Student: The target is a protein tyrosine phosphatase from Alphaproteobacteria.

Target sequence: MEHKPFDVLFLGSGNTARSIIAEAILRREGIGKFRSFSAGLHPKGEVHPYALQLLKGLNYETSWARPKGLEEFTAAGAPHMDFVFTVCDEVQSYPSLPGEPMIAHWGVPDPAAAEGAEAERHFAFAETYRMLHNRILIFTSLPMTSLDKLALHERLHEIGGG

Starting minibinder: NEVIIETPEERRERLRRQRKRHAEILALFQQLLDMIGSGMDQALFAKKLARYLELFAEDAEAEEYEKRVKN

Folding the sequences together gives this model.
């Protein structure tokens, strides 16, 4: 039996922090099973420095990380997504994506909105990482080939908190 | 290729183990969900995730065995 990697999109707002962190995690944890992508509904100009510092400190390669709009995944030649995870609560509505991806909401608080001293602001990014890392680890452990689509979809919603 | 013929007792025992395994899978999944937002206990999370994966490997072996059982 031959299994192509599943294509996974993490969809956020600015595509500078939460969705980038999720993309990085799945790039590592999904080797051999998944291809990882991210996009934003309102992409900003650069990846947040604290996100880059966090990922580099955890020994992630980051040269691939850049903000992107959703249009990159509707363009000719773009891969069709098998899964789409929205990681920002403000992402409630977005255009339909080709390929009828399985969609679940995995929202986390915006780490860039954290207030306080520099250490507390960095901690917000570490907490975002930990929550997304735990969710992605459960996701990559699901038996993708033996669960039917309805059962799999229910598991994905449960991972996001229901 | 080989067909397996079970006694009634063997069938009952296999089904009991299957039910126990499936119950453990469900319990572990809920435990993993409950741990998503919890603090620094990543070693326990990793241990439970490893057990979860082990149970799925056992389930896959059991499903292959079941395909060979004659009904």
């Amino acid at each position: 039996m031959e299994h192509k990697p599943f294509d996974v999109l993490f969809l956020g707002s600015g595509n500078t922090a939460r969705s980038i962190i999720a993309e990085a995690i799945l790039r590592r944890e999904g080797i051999g099973k998944f291809r990882s992508f991210s996009a934003g509904l309102h992409p900003k100009g650069e990846v947040h420095p604290y996100a880059l510092q966090l990922l580099k400190g955890l020994n992630y390669e980051t040269s691939w990380a850049r903000p992107k709009g959703l249009e990159e995944f509707t363009a000719a030649g773009a891969p069709h997504m098998d899964f789409v995870f929205t990681v920002c609560d403000e992402v409630q509505s977005y255009p339909s994506l080709p390929g009828e991806p399985m969609i679940a909401h995995w929202g986390v608080p915006d780490p860039a909105a954290a207030e306080g001293a520099e250490a507390e602001r960095h901690f917000a990014f570490a907490e975002t990482y930990r929550m997304l890392h735990n969710r992605i680890l459960i996701f990559t452990s699901l038996p993708m080939t033996s669960l039917d689509k309805l059962a799999l979809h229910e598991r994905l919603h449960e991972i996001g908190g229901g | 290729n080989e067909v397996i013929i079970e006694t009634p007792e063997e069938r009952r025992e296999r089904l009991r183990r299957q039910r126990k395994r499936h119950a453990e899978i469900l319990a572990l999944f809920q435990q993993l969900l409950d741990m998503i937002g919890s603090g620094m206990d990543q070693a326990l999370f990793a241990k439970k995730l490893a057990r979860y994966l082990e149970l799925f490997a056992e389930d896959a072996e059991a499903e292959e065995y079941e395909k060979r059982v004659k009904n």

All structures and effects on binding here come from a computer model's assessment of the interface, with nothing measured.

What happens on changing the binder's serine 38 to valine?

Tutor: The calculation disfavors it. Ser38 lies in the loop between the binder's first and second helices and only grazes the target's Arg130. With valine, the model finds no reliable placement for the binder. A branched, nonpolar side chain may suit this turn poorly, and the starting sequence remains the working design.

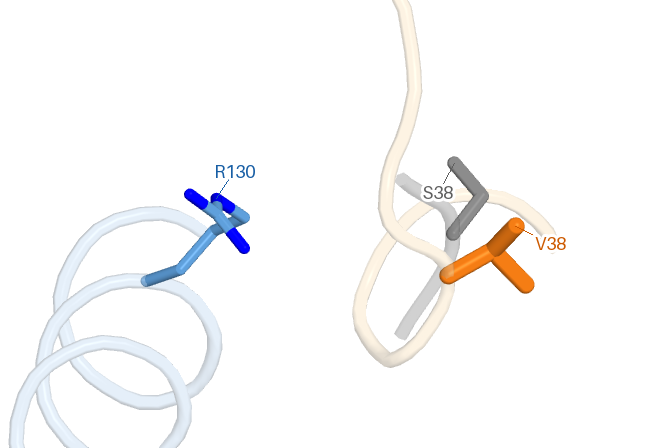
Serine 38 to valine beside the target's Arg130, with the old side chain in gray, the new one in orange and target residues in blue. These views use one predicted model apiece and draw its polar contacts as dashes; the text counts only contacts that most of the models share.

Student: And next door, glycine 39 to aspartate?

Tutor: The predicted effect is negative. Gly39 also just brushes the target's Arg130, and although an acid near an arginine sounds attractive, the variant has no dependable pose. The loop may need glycine's backbone freedom here, so Gly39 stays.

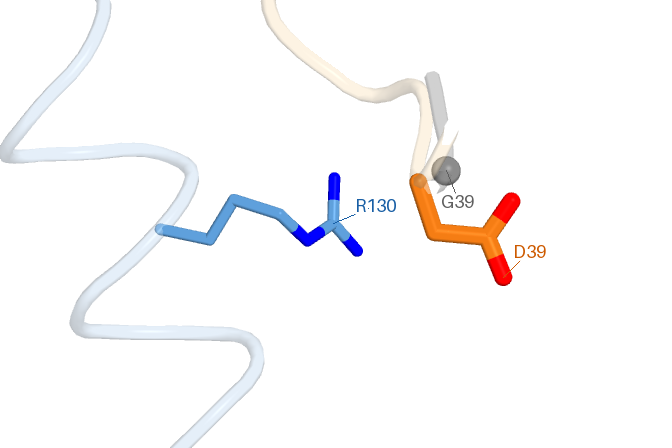
Glycine 39 to aspartate, with the target's Arg130.

Student: What about glycine 37 to aspartate, in the same loop?

Tutor: The modelled interface improves. Gly37 offers a backbone hydrogen bond to the target's Arg130. In this prediction Asp37 instead rests against the target's Met131 and forms a salt bridge with its Arg135. That pairing of opposite charges, which glycine cannot provide, is the likely gain. Asp37 joins the working design.

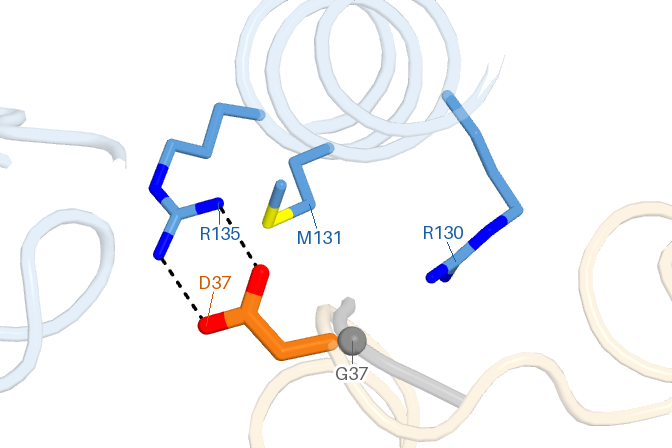
Glycine 37 to aspartate, with the target's Arg130, Met131 and Arg135.

Student: How does tyrosine 52 to phenylalanine fare, on the binder's second helix?

Tutor: It is favored by the calculation. In the working design, Tyr52 leans on the target's Leu142, whereas Phe52 lies against both Leu142 and Ser141. The edit keeps the ring and removes the hydroxyl, which plausibly lets it settle beside the leucine without burying a polar group. Phe52 is carried forward with Asp37.

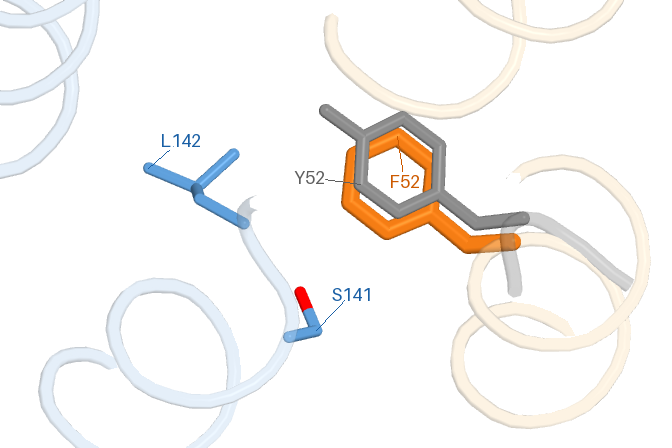
Tyrosine 52 to phenylalanine, with the target's Ser141 and Leu142.

Student: On the first helix, what does phenylalanine 29 to tryptophan do?

Tutor: The modelled interface deteriorates. Phe29 nestles among the target's Ile138, Arg155, Glu158 and Ile159. Trp29 stays against both isoleucines and the arginine, reaches Leu142 and hydrogen bonds to Glu158, while the binder's Asp37 picks up contact with the target's Met131. These contacts look useful and do not explain the loss. We keep Phe29.

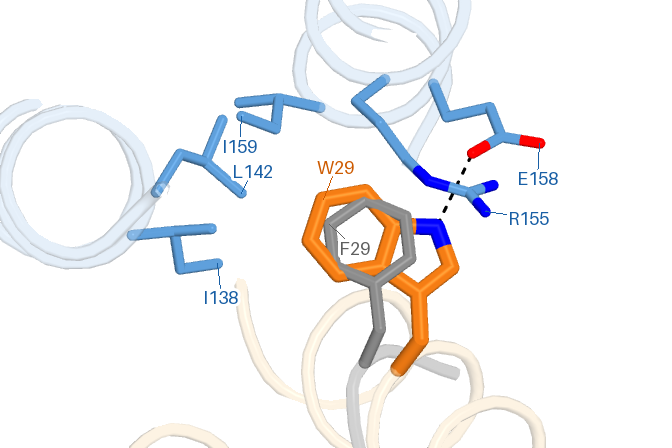
Phenylalanine 29 to tryptophan, with the target's Ile138, Leu142, Arg155, Glu158 and Ile159.

Student: Back in the loop, how about serine 38 to glycine?

Tutor: This variant is disfavored. The serine's light touch on the target's Arg130 gives way to no consistent contact, and the binder shifts. Its Ile36 leaves the target's Ile159, and its Gln42 loses contact with the target's Arg130 and a hydrogen bond to Asn134. Since valine also fares worse, I infer that the small, polar serine helps shape the loop. It stays.

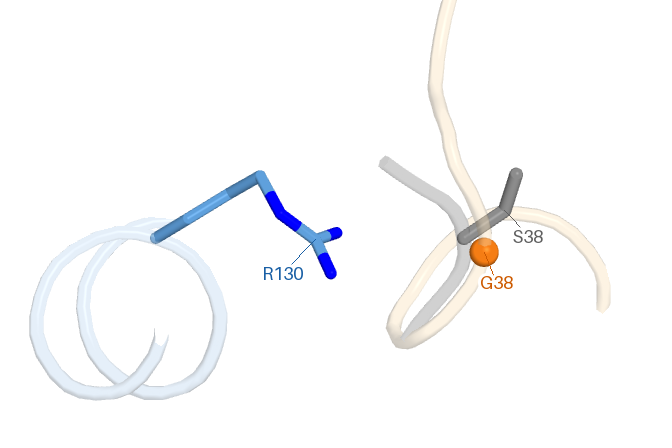
Serine 38 to glycine, with the target's Arg130.

Student: What comes of leucine 32 to phenylalanine?

Tutor: The predicted effect is strongly negative. Leu32, on the first helix, sits against the target's Ile138, and with phenylalanine the model cannot place the binder with any confidence. Both side chains are hydrophobic, so the ring's size and stiffness are the likely trouble. Leu32 is retained.

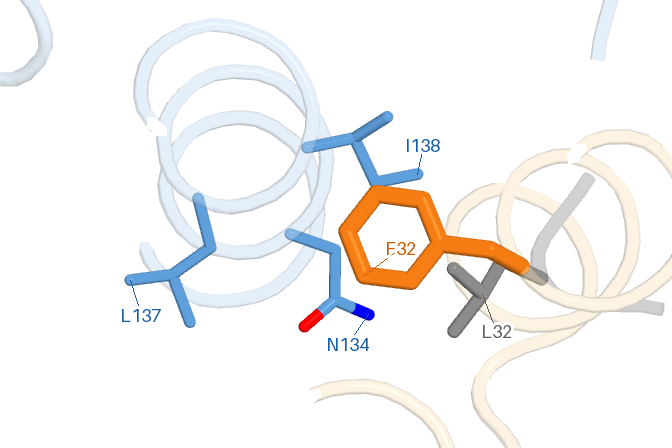
Leucine 32 to phenylalanine, overlaid on the earlier pose, with the target's Asn134, Leu137 and Ile138.

Student: And its neighbor, leucine 33 to tryptophan?

Tutor: The calculation heavily disfavors that. Leu33 fits against Glu158 and Ile159 near the end of the target chain, while the tryptophan variant has no trustworthy pose. The large double ring may be more than this spot can hold, and the edit is dropped.

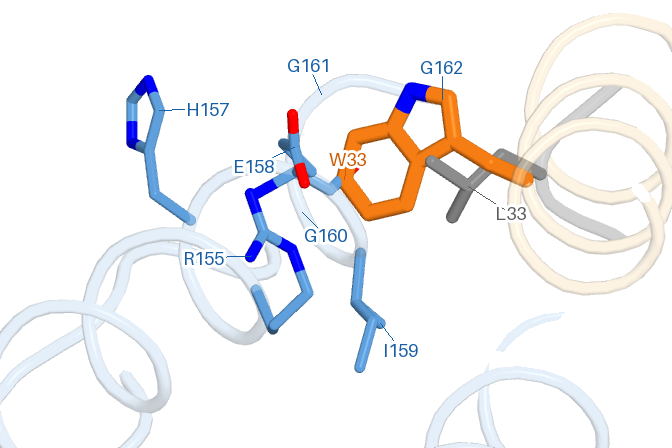
Leucine 33 to tryptophan, overlaid on the earlier pose, with target residues including Arg155, Glu158 and Ile159.

Student: What about phenylalanine 45 to isoleucine, on the second helix?

Tutor: The modelled interface deteriorates sharply. Phe45 covers the target's Asn134 and Ile138, and no convincing arrangement emerges with isoleucine. A shorter, branched side chain probably cannot replace the broad face of the ring. The working design keeps Phe45.

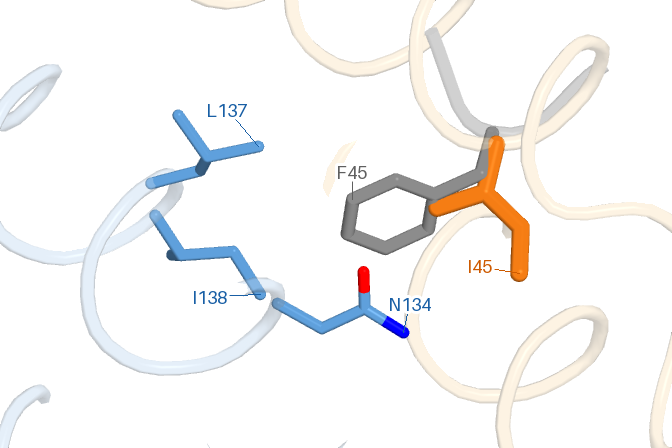
Phenylalanine 45 to isoleucine, overlaid on the earlier pose, with the target's Asn134, Leu137 and Ile138.

Student: One turn along that helix, what does leucine 49 to valine give?

Tutor: A negative predicted effect. Leu49 rests on the target's Leu137, but with valine the binder docks differently and the residue merely skims the target's Leu142. Valine is shorter and less comfortable in a helix, and either property could matter. Leu49 remains.

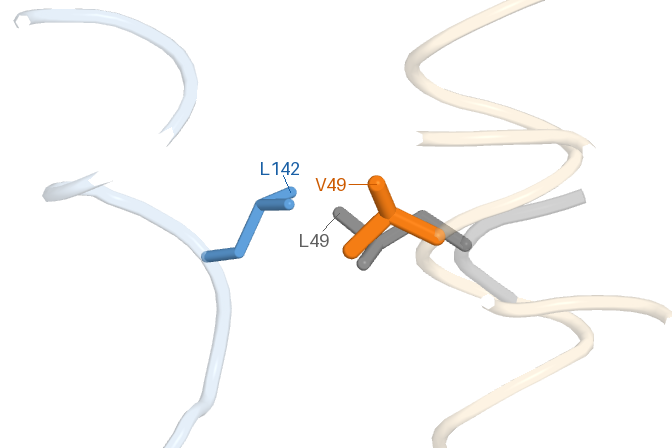
Leucine 49 to valine, with the old binder overlaid on the new pose and the target's Leu142 drawn.

Student: How does glutamine 42 to arginine turn out?

Tutor: It is disfavored by the calculation. Gln42, early in the second helix, lies against the target's Arg130 and hydrogen bonds to its Asn134. Arg42 holds no lasting contact, and the binder adopts another pose. A positive charge beside the target's arginine may be repelled where a neutral amide fits, so Gln42 stays.

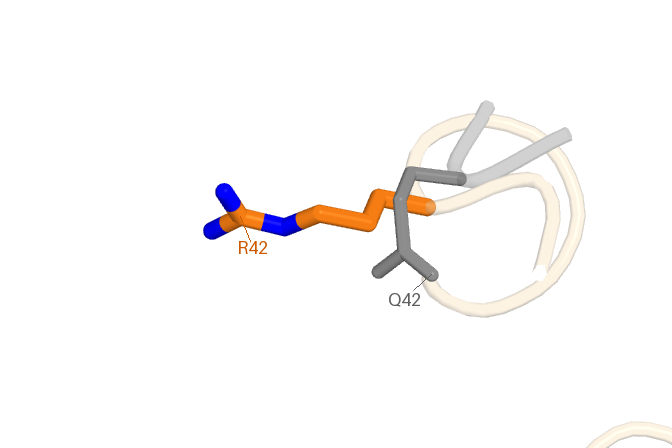
Glutamine 42 to arginine, with the old binder overlaid on the new pose and no target residue close enough to draw.

Student: And leucine 53 to isoleucine, further along the second helix?

Tutor: The prediction is essentially unchanged. Both side chains touch the target's Ser141. Elsewhere, the binder's His22 and Ile25 gain contact with the target's Leu150, and the binder's Phe29 trades the target's Glu158 for Leu152, to no net benefit. Exchanging one greasy shape for another seems to matter little beside this serine. The working design keeps Leu53.

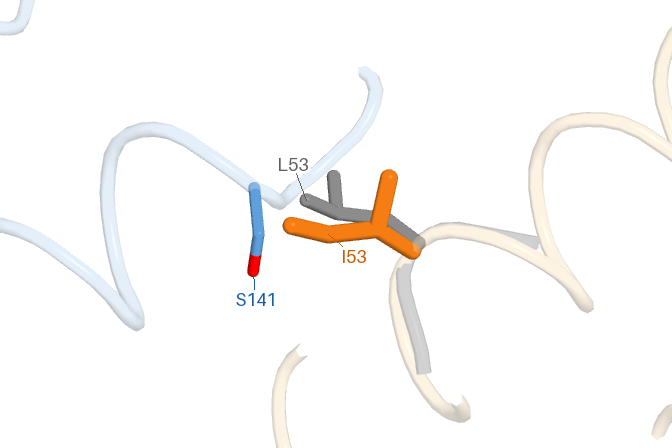
Leucine 53 to isoleucine, with the target's Ser141.

Student: What happens with phenylalanine 45 to tyrosine?

Tutor: The predicted effect is negative, and large. Where Phe45 lies over the target's Asn134 and Ile138, the tyrosine variant yields no reliable pose. The added hydroxyl may lack room or a hydrogen-bonding partner. Taken with the isoleucine result, this suggests a need for both the ring's shape and its nonpolar tip. Phe45 stays.

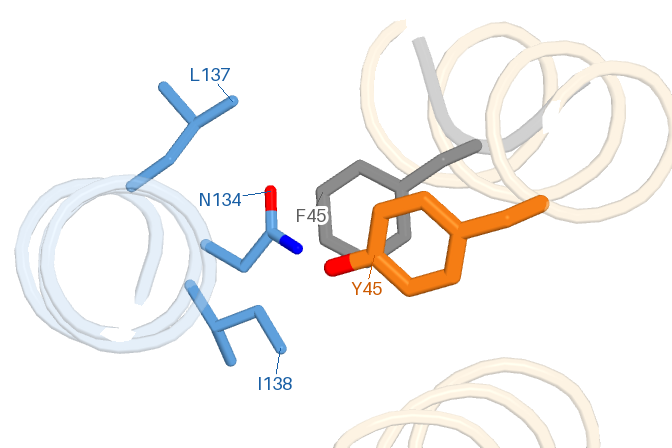
Phenylalanine 45 to tyrosine, with the target's Asn134, Leu137 and Ile138.

Student: In the loop, what about aspartate 37 to leucine?

Tutor: The modelled interface gets worse. In the working design, Asp37 makes a salt bridge to the target's Arg135 and a backbone hydrogen bond to its Arg130. Leu37 has neither, and meets the target's Trp106 in a different pose. As aspartate outdoes both glycine and the similarly sized leucine, its charge appears to be what counts. We hold on to Asp37.

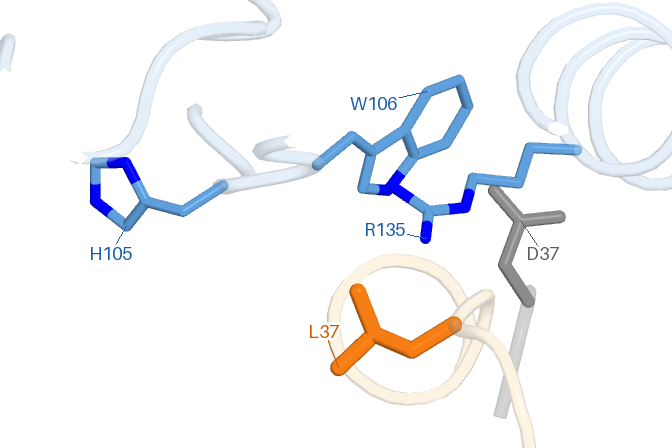
Aspartate 37 to leucine, with the old binder overlaid on the new pose and the target's His105, Trp106 and Arg135 drawn.

Student: What does leucine 33 to glycine do?

Tutor: It is strongly disfavored. Glycine removes the side chain that meets the target's Glu158 and Ile159, and the model no longer settles on a pose. Lost packing and a floppier first helix could both contribute. Leu33 is kept.

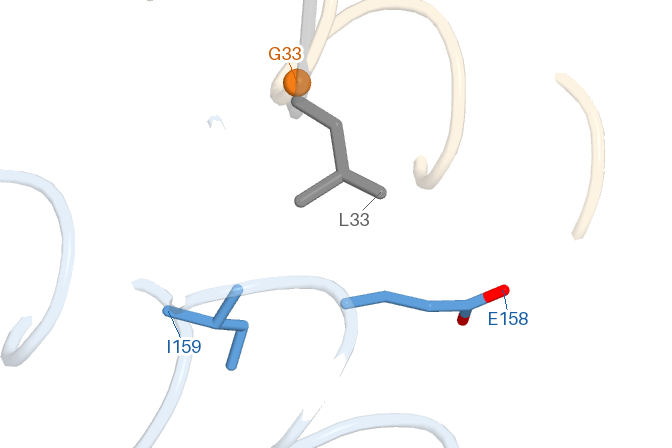
Leucine 33 to glycine, overlaid on the earlier pose, with the target's Glu158 and Ile159.

Student: And leucine 33 to methionine?

Tutor: The modelled interface deteriorates badly. The binder moves, so instead of the target's Glu158 and Ile159, Met33 touches its Phe83, Phe85, Met102 and Phe139, with a backbone hydrogen bond to Trp106. Those new contacts belong to a much less favored arrangement. With larger, smaller and more flexible replacements all far behind, leucine's particular shape seems important, and it stays.

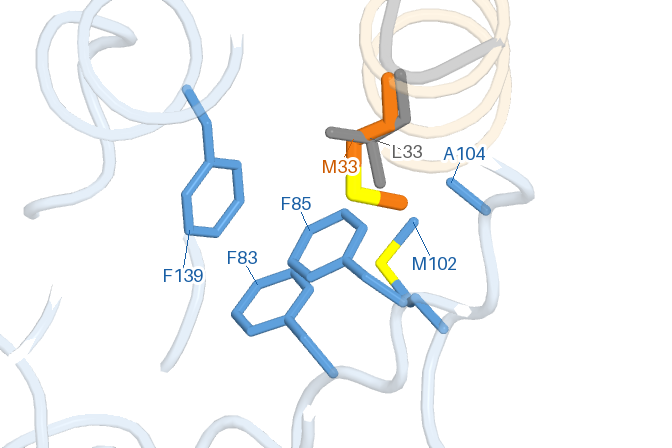
Leucine 33 to methionine, with the old binder overlaid on the new pose and target residues including Phe83, Phe85, Met102 and Phe139.

Student: How does leucine 53 to arginine fare?

Tutor: The predicted effect is positive. Leu53 simply rests against the target's Ser141, whereas Arg53 keeps that contact and adds a hydrogen bond to it. Isoleucine offers no such bond and makes no difference, so the gain plausibly comes from giving the serine a polar partner. Arg53 enters the working design.

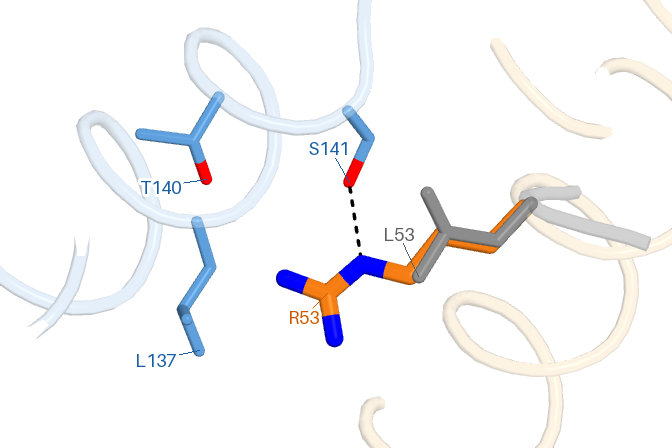
Leucine 53 to arginine, with the target's Leu137, Thr140 and Ser141.

Student: Which design comes out best overall?

Tutor: The one combining glycine 37 to aspartate, tyrosine 52 to phenylalanine and leucine 53 to arginine. The calculation favors it over the start by a wide margin and models its interface with confidence.

Final sequence: NEVIIETPEERRERLRRQRKRHAEILALFQQLLDMIDSGMDQALFAKKLARFRELFAEDAEAEEYEKRVKN

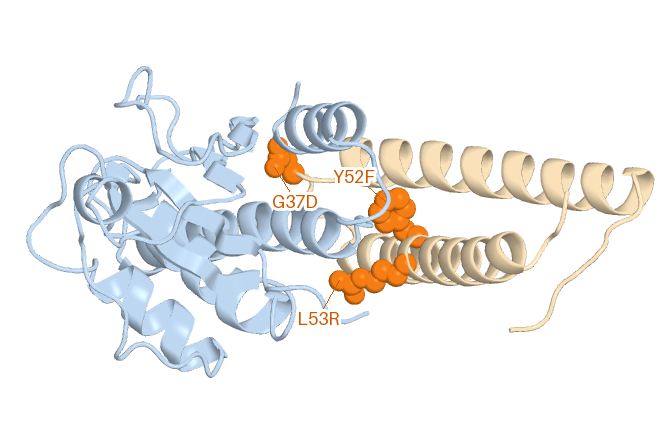
The whole final complex, with the target in pale blue, the binder in pale orange and side chains that differ from the start as orange spheres.

Student: So what does this target want from a binder?

Tutor: The predictions favor a closely fitted hydrophobic core around the target's Leu137, Ile138 and Ile159, supplied by the binder's Phe29, Leu32, Leu33, Ile36, Phe45 and Leu49. Leucine at 32 and 33 and phenylalanine at 45 look especially sensitive. The binder's Phe52 extends this surface to the target's Leu142, and its Phe56 meets the target's Pro143, though positions 36 and 56 are untested.

Around that core, the predictions favor matched polar groups: an acid at binder position 37 for the target's Arg135, a neutral amide at 42 for its Asn134, and arginine at 53 to hydrogen bond with its Ser141. They also prefer Ser38 and Gly39 in the binder's loop, where the backbone of residues 37 and 38 bonds to the target's Arg130.

They disfavor enlarging or trimming the core side chains, a hydroxyl on the binder's rings at 45 or 52, a positive charge at 42, and giving up the acid at 37.